The target is a core-binding (CB) domain-containing protein from Streptomyces, possibly just one domain of it: MPYDRWHKSRPKDGESTCKEHGKVPTRDHGTGKRWQARWRNREDVQQTELFRTEVEARRHETKMRSGVDDGSYINPRAGEVRVSELALTWLKGHEHKNPRTYRRHKERILLHVVTTAVGKMRVKDVNASSLLDWLHDRRRLLESSTLRLVFDNLRAVFDLAVDDSLIPKNPCLAKSVQDAKPKR

The starting design is a 91-residue minibinder: SKYNSKEFKKLKKEYDELIEKFKKKVKKSKLTKNQKEEIEDILKKMDDDDFEGQENVFKFLLKVYKDDKDLAEVLKKIIEVLEKIIKKVKQ

This is the structural model for those sequences.
């Protein structure tokens, strides 16, 4: 798991938390890149690299560890994660953005992903047919421009799944799904 | 605190009562089991501290269920009370 440079890993009881994150800050809070990826190379020497988001750092740790072992590693927990869980993780990665933008993402994910049939599926079980059913269902409720924004968010959630090695390919990129996605 | 005012507390109580009334009407409605479950999950997961976000949720539900007179009536009342709450909080 990546190291959070902005907050203490082992805070003492009663220490004040920061308002932005609800955690006990370090002196580095708000400076530079928050997340430190950590892994060991083939010589068993610890390596590090800094990233803005936890997701980027975790992806890099997974990539570097996989490149050490066999180069085609799929996380053993692949696909056990539900789409709703991954969508909420993706949303958390947008916390640092403009609050209005974050609120829009949160609302769209809640209404059209987390609480819907696709949100309850395991990530590994989602295929083109599932996404076409989801598009068909949502198209009855949403104008084309809004549905496209929701689709783009869902695609980004599955990009995260690929980045985390939960699945080998993003199912949103299937030709049938791309042909069916709403126009802007 | 504006959250402690007598006026806010009255509006919040009215809002909570309308939410419970809406839940009951959804349960007794002709909506499919999946539609009822989606609505209930939405209500459970909305951000309790974001009244503007809650208003957006109820406006969406009203748009979807506008043809169900019983649900639409309660949803309109919910939105009206939320607008008063949002004004009070912004003062």
């Amino acid at each position: 798991m990546p190291y959070d440079r902005w907050h203490k890993s082992r805070p003492k009881d009663g220490e004040s938390t920061c308002k932005e994150h609800g955690k006990v800050p370090t002196r580095d809070h708000g400076t530079g890149k928050r997340w430190q990826a950590r892994w060991r190379n083939r010589e068993d020497v610890q390596q590090t690299e800094l990233f803005r988001t936890e997701v980027e750092a975790r992806r890099h740790e997974t990539k570097m560890r996989s490149g050490v072992d066999d180069g085609s590693y799929i996380n053993p927990r692949a696909g056990e994660v539900r789409v709703s869980e991954l969508a909420l993780t993706w949303l958390k990665g947008h916390e640092h953005k403009n609050p209005r933008t974050y609120r829009r993402h949160k609302e769209r994910i809640l209404l059209h992903v987390v609480t819907t049939a696709v949100g309850k599926m395991r990530v590994k079980d989602v295929n083109a047919s599932s996404l076409l059913d989801w598009l068909h269902d949502r198209r009855r409720l949403l104008e084309s421009s809004t549905l496209r924004l929701v689709f783009d968010n869902l695609r980004a959630v599955f990009d995260l799944a690929v980045d985390d090695s939960l699945i080998p390919k993003n199912p949103c990129l299937a030709k049938s799904v791309q042909d069916a996605k709403p126009k802007r | 605190s504006k959250y402690n005012s007598k006026e806010f507390k009255k509006l919040k109580k009215e809002y909570d009562e309308l939410i419970e009334k809406f839940k009951k009407k959804v349960k007794k409605s002709k909506l499919t089991k999946n539609q009822k479950e989606e609505i209930e999950d939405i209500l459970k997961k909305m951000d309790d501290d974001d009244f503007e976000g809650q208003e957006n949720v109820f406006k969406f539900l009203l748009k979807v269920y506008k043809d169900d007179k019983d649900l639409a009536e309660v949803l309109k009342k919910i939105i009206e009370v939320l607008e008063k709450i949002i004004k009070k909080v912004k003062q």

The site is largely helical. On the target, a charged patch of Arg103, Lys106 and Glu107 leads into Leu110, Leu111, His112, Val114 and Thr115, with Thr116 in a loop and Lys120 beyond it. A second stretch contributes Asp137, Arg138, Leu141, Leu142 and Glu143. The binder meets this surface with helices 2 and 3 and the loop between them. All structures and binding outcomes here are computed, and none has been measured. Replacements are always in the binder, and each candidate is made from and compared with the working design, the best one so far.

The first candidate is K45R+E52K+V64I. Lys45 in helix 2 rests on target Val114, while in helix 3 Glu52 pairs with target Arg103 and Val64 touches target Leu141. It is a far poorer predicted binder and has no reliable placement on the target. A lysine facing Arg103 could turn attraction into repulsion, though any of the replacements may be responsible.

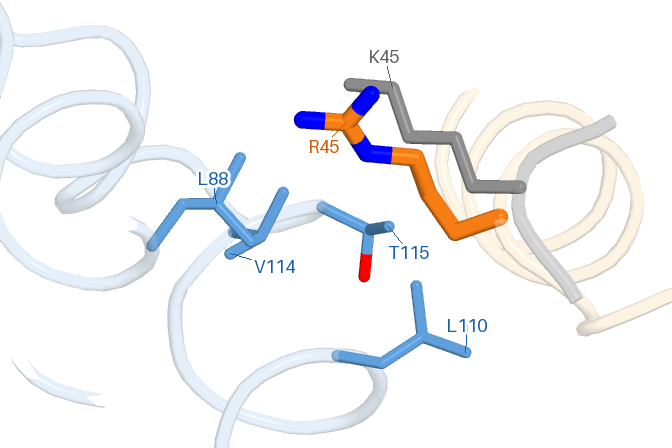
K45R overlaid on the working design's pose near target Val114 and Thr115, with the old side chain gray, the new one orange and target residues blue. Here and below, any dashes link polar atoms that lie close in one sampled model; a bond that most other predictions lack is treated as absent in the text.

K45R+G53Y+F60M again alters the lysine on target Val114, along with two helix 3 residues: Gly53, which grazes target Glu107, and Phe60, which lies against target Leu111 and His112. This scores far below the working design, and its binding mode is uncertain. Exchanging a broad ring for flexible methionine may loosen the packing, but the effects cannot be separated.

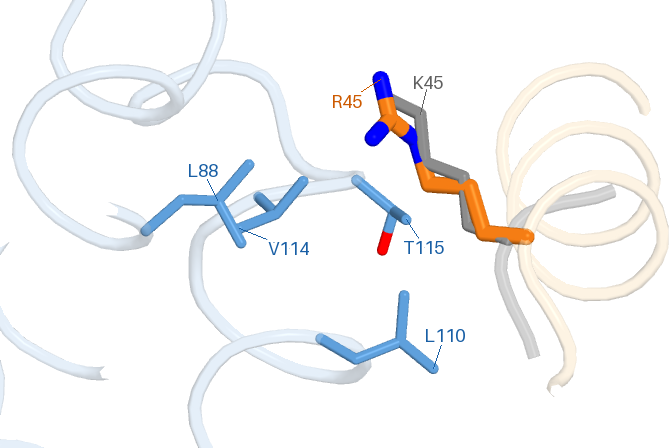
K45R overlaid on the working design's pose beside target Leu110, Val114 and Thr115.

E38R reverses a charge in helix 2, where Glu38 forms a salt bridge with target Arg138 but also sits near the acidic Asp137. The change is predicted to be neutral. The arginine lies against target Thr115 and hydrogen bonds to its backbone, at the price of approaching Arg138. Elsewhere, binder Lys63 gains a hydrogen bond to the backbone of target Leu141, while binder Asp50 and Glu52 lose their bridges to Lys106 and Arg103, respectively. Gains and losses seem to cancel.

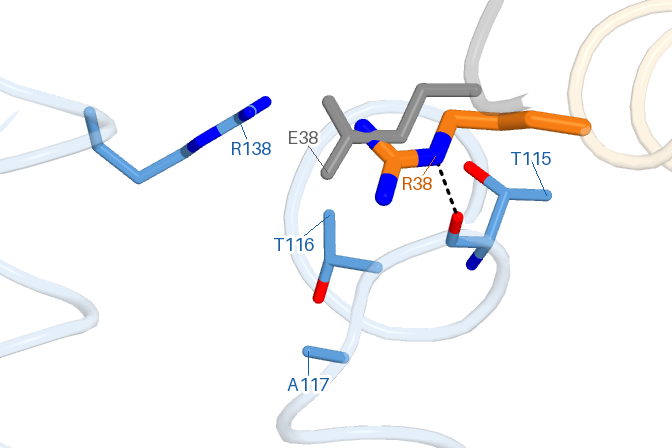
E38R with target Thr115, Thr116 and Arg138.

In D50E+N56R+V57W, all three side chains grow. Loop residue Asp50 bridges target Arg103 and Lys106; in helix 3, Asn56 hydrogen bonds to target Glu107 and Val57 contacts target Leu111. The combination is predicted to weaken binding greatly, leaving no dependable model of the complex. Crowding is plausible, particularly from tryptophan in a space that held valine.

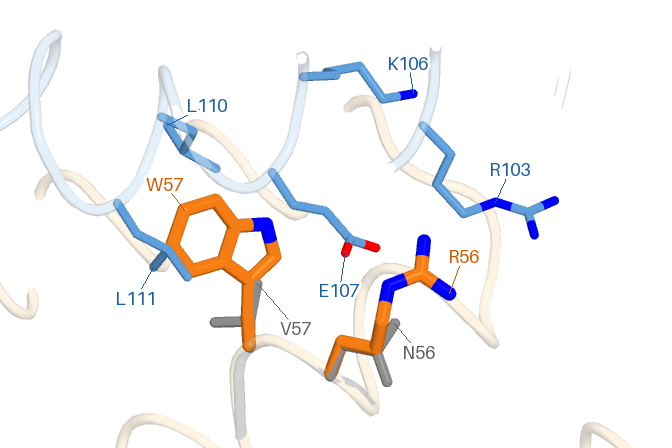
N56R and V57W overlaid on the working design's pose near target Glu107, Leu110 and Leu111.

K45E+D47H+D50N replaces the lysine on target Val114 and both loop aspartates, Asp47 paired with target Lys106 and Asp50 with Lys106 and Arg103. The result is a much poorer predicted binder whose position is unresolved. Stripping negative charge from a loop that faces basic residues is a likely cause, although K45E may contribute.

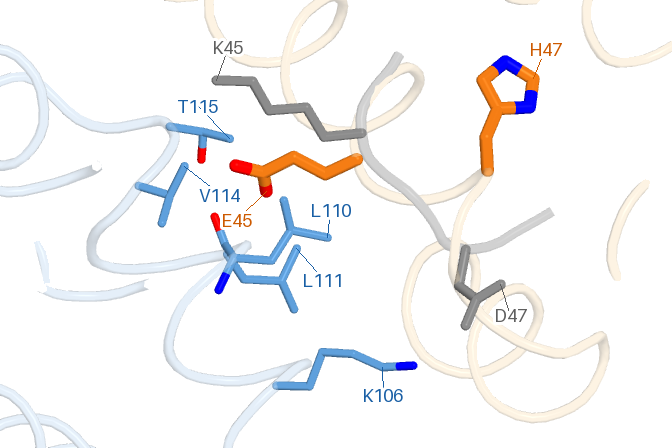
K45E and D47H overlaid on the working design's pose near target Lys106 and Val114.

V64I on its own adds a methyl group to the valine touching target Leu141. It scores below the working design, and the complex is no longer modelled with confidence. The contacts do not explain why so mild a change matters; space may be tight here.

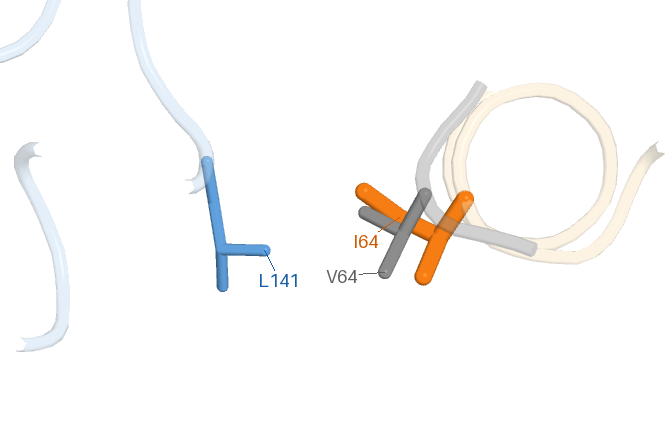
V64I beside target Leu141.

F60R puts a charged side chain in place of the ring lying on target Leu111 and His112. The replacement is predicted to be strongly deleterious, and no trustworthy pose emerges. Arginine is probably ill suited to this leucine-rich surface, with target Arg138 also nearby.

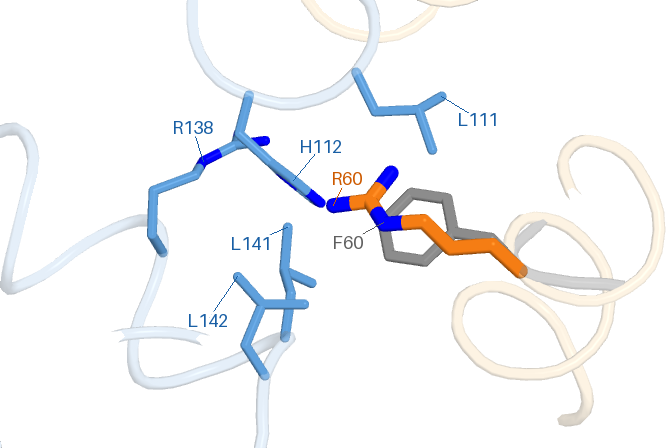
F60R overlaid on the working design's pose among target Leu111, His112, Arg138, Leu141 and Leu142.

With D50T, the only change is to the aspartate bridging target Arg103 and Lys106. Predicted binding weakens sharply, and the binder's placement becomes uncertain. Threonine cannot form salt bridges, and its branched side chain may also disturb the loop. The earlier candidate with glutamate here kept the charge, but its other replacements obscure whether charge alone suffices.

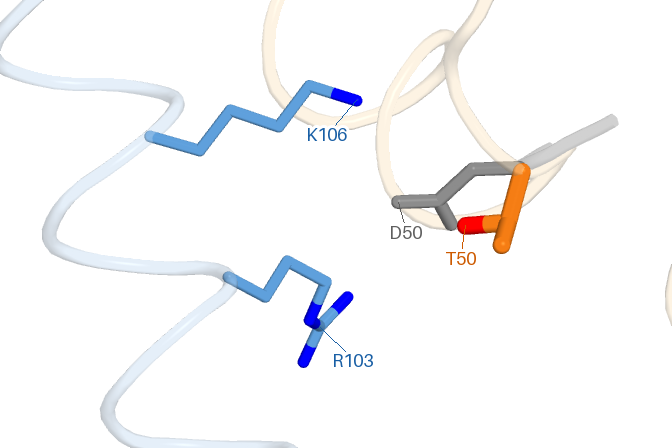
D50T with target Arg103 and Lys106.

G53L gives a side chain to the helix 3 glycine that only brushes target Glu107. This candidate is a far better predicted binder and becomes the working design. Leucine settles against target Lys106 and Glu107, and binder Asp47 now also packs against Lys106, although Asp50 loses its bridge to that lysine. The leucine probably fills a gap over the carbon stems of these charged residues, and it favors a helix more than glycine does. Tyrosine, tried here earlier, is bulkier and came with other replacements.

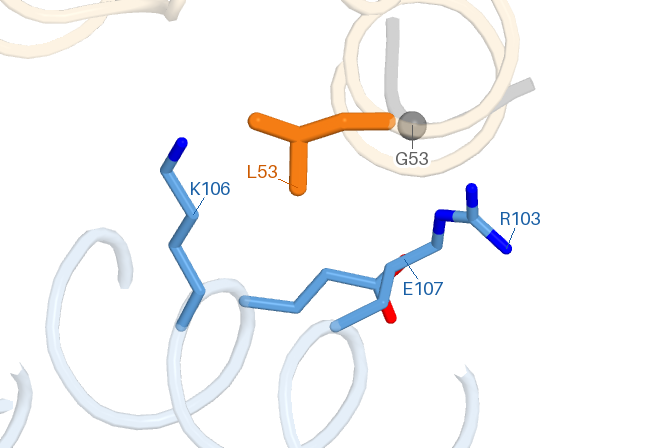
G53L with target Arg103, Lys106 and Glu107.

Next comes E38T+K45I+D47N. In the working design, Glu38 touches target Thr116 and pairs with Arg138, Lys45 rests on Val114, and Asp47 pairs with Lys106. The candidate scores far lower. Thr38 hardly reaches target Thr115, Ile45 shifts to Leu110, and Asn47 makes no lasting contact. Binder Asp48 takes over the bridge to Lys106, apparently without making up for the losses.

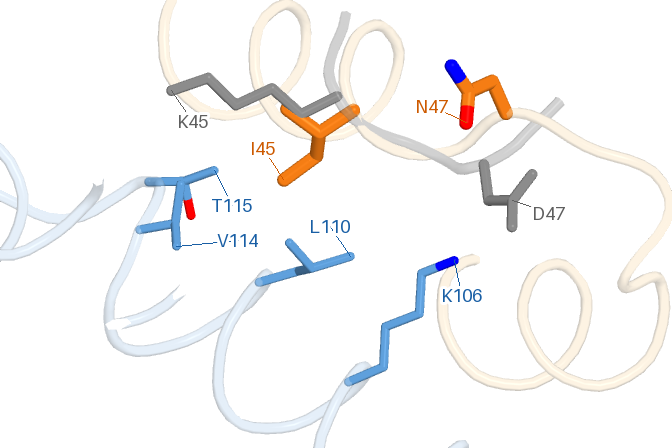
K45I and D47N with target Lys106, Leu110 and Val114.

N34Q lengthens a helix 2 residue that has no consistent contact with the target. Predicted binding is essentially unchanged, so Asn34 stays. The glutamine just reaches target Asp137, presumably too lightly to matter.

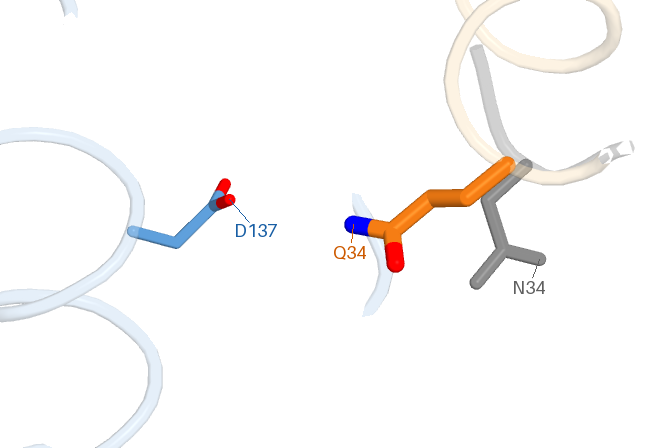
N34Q near target Asp137.

E38S+D41L+D47P replaces the binder's partners for target Arg138 and Lys106, together with Asp41, which lies against target Thr115 from helix 2. The set is predicted to be highly deleterious. Ser38 hydrogen bonds to the Thr115 backbone, Leu41 keeps the contact with that threonine, and Pro47 only skims Lys106. Binder Lys45 also slides from target Val114 to Leu110. The lost salt bridges, or proline's constraint on the loop, could account for the drop.

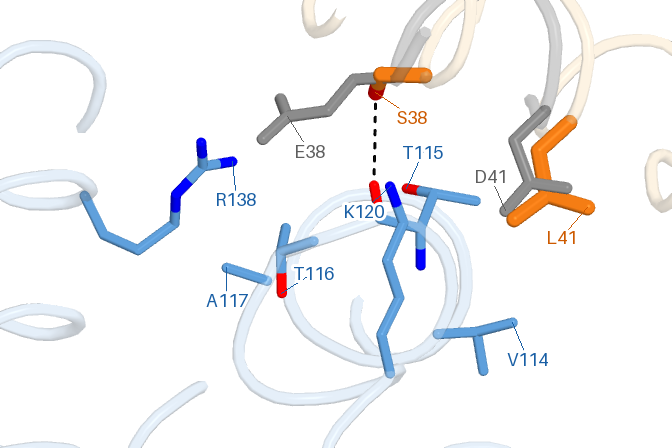
E38S and D41L with target Val114, Thr115, Lys120 and Arg138.

E38R+D47F+E52D alters the acids paired with target Arg138, Lys106 and Arg103, respectively. It is a poorer predicted binder than the working design. Arg38 again hydrogen bonds to the target's Thr115 backbone, Phe47 finds no stable partner, and the shorter Asp52 touches Arg103 without a salt bridge. Since E38R was neutral in the starting design, suspicion falls on the other two replacements.

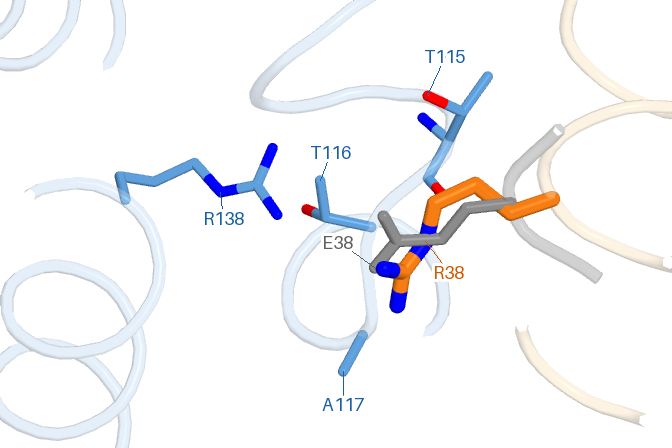
E38R beside target Thr115, Thr116 and Arg138.

I42A trims a helix 2 side chain that packs against target Leu111 and Thr115. It scores level with the working design and is not kept. Alanine makes only glancing contact with those residues and Leu110, while at target Lys106 binder Asp50 regains its bridge and Asp47 loses its packing. Bulk at position 42 appears less important than its location suggests.

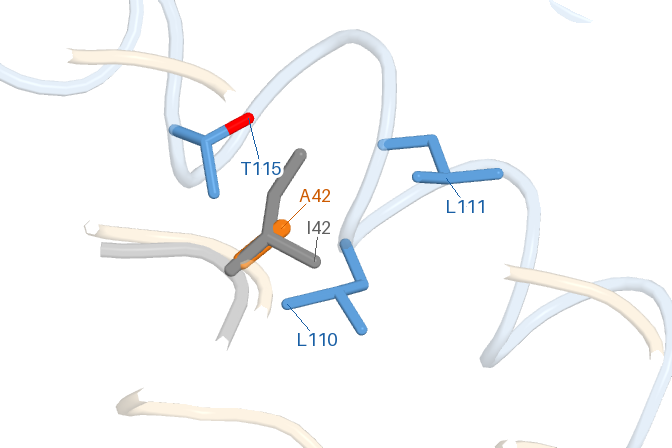
I42A with target Leu110, Leu111 and Thr115.

N34Q+D41S+L61H changes Asp41, on target Thr115, and two residues without steady target contacts, Asn34 and helix 3's Leu61. Together they are predicted to strengthen binding, and this becomes the working design. Gln34 now hydrogen bonds to target Asp137, Ser41 stays against Thr115, and His61 lightly touches Leu111. Binder Ile42 moves from target Leu111 to Leu110, and Asp47 packs less against Lys106. N34Q alone was neutral, so the gain probably needs at least one of its companions, perhaps through a small shift in the fit.

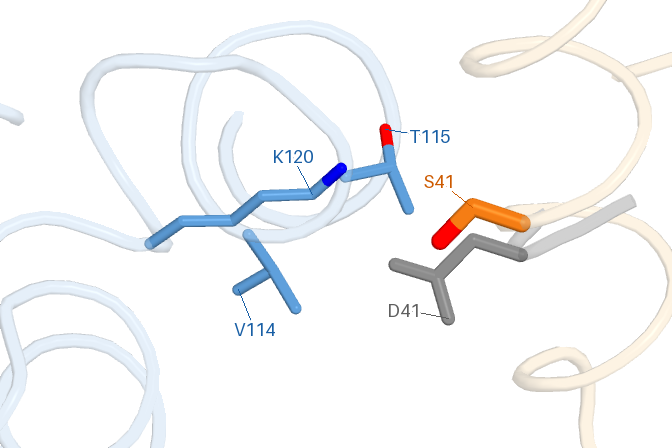
D41S with target Val114, Thr115 and Lys120.

S41D+E52D+F60I restores aspartate against target Thr115, shortens the glutamate paired with Arg103, and replaces the ring that now spans Leu111, His112 and Leu142. It scores far below the working design. Asp41 still touches Thr115 and Asp52 keeps the salt bridge, but Ile60 reaches only Leu111, and binder Lys63 loses a bridge to target Glu143. The reduced coverage at position 60 is a likely contributor, though it is not isolated.

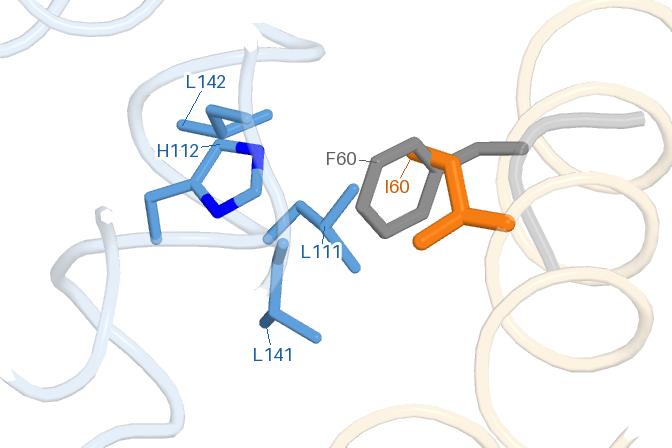
F60I with target Leu111, His112, Leu141 and Leu142.

The best design overall carries N34Q+D41S+G53L+L61H, is a far better predicted binder than the start, and has a confidently modelled interface: SKYNSKEFKKLKKEYDELIEKFKKKVKKSKLTKQQKEEIESILKKMDDDDFELQENVFKFHLKVYKDDKDLAEVLKKIIEVLEKIIKKVKQ

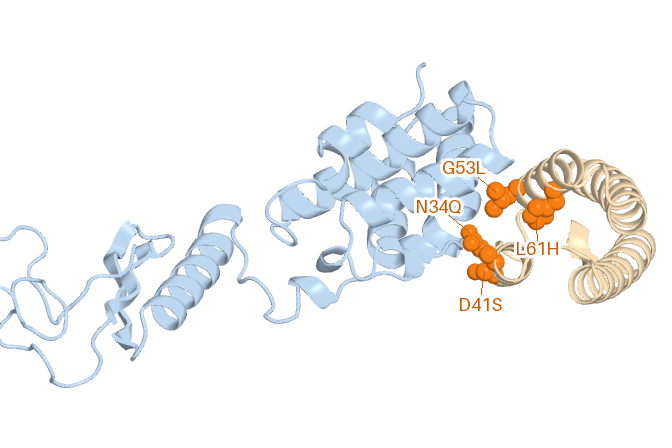
The final complex, with the target pale blue, the binder pale orange and side chains that differ from the start as orange spheres.

For this target, the predictions favor nonpolar packing along binder helix 3, flanked by complementary charges. The clearest preferences are leucine at 53, against target Lys106 and Glu107, and phenylalanine at 60, across Leu111, His112 and Leu142. Between them, binder Asn56 hydrogen bonds to target Glu107 and Val57 covers Leu111. Binder Asp47, Asp50 and Glu52 meet the target's Lys106 and Arg103, with the strongest evidence for Asp50, and binder Lys63 pairs with target Glu143.

Helix 2 seems more tolerant, since arginine at 38 and alanine at 42 are each predicted to be neutral. Gln34, Ser41 and helix 3's His61 are supported only as a set. The changes to avoid are a positive charge at 60, threonine at 50 and isoleucine at 64. Replacing Lys45 or Asp47, shortening or reversing Glu52, and enlarging 56 and 57 also accompany weaker predicted binding, but only in combinations, so their individual costs remain unknown.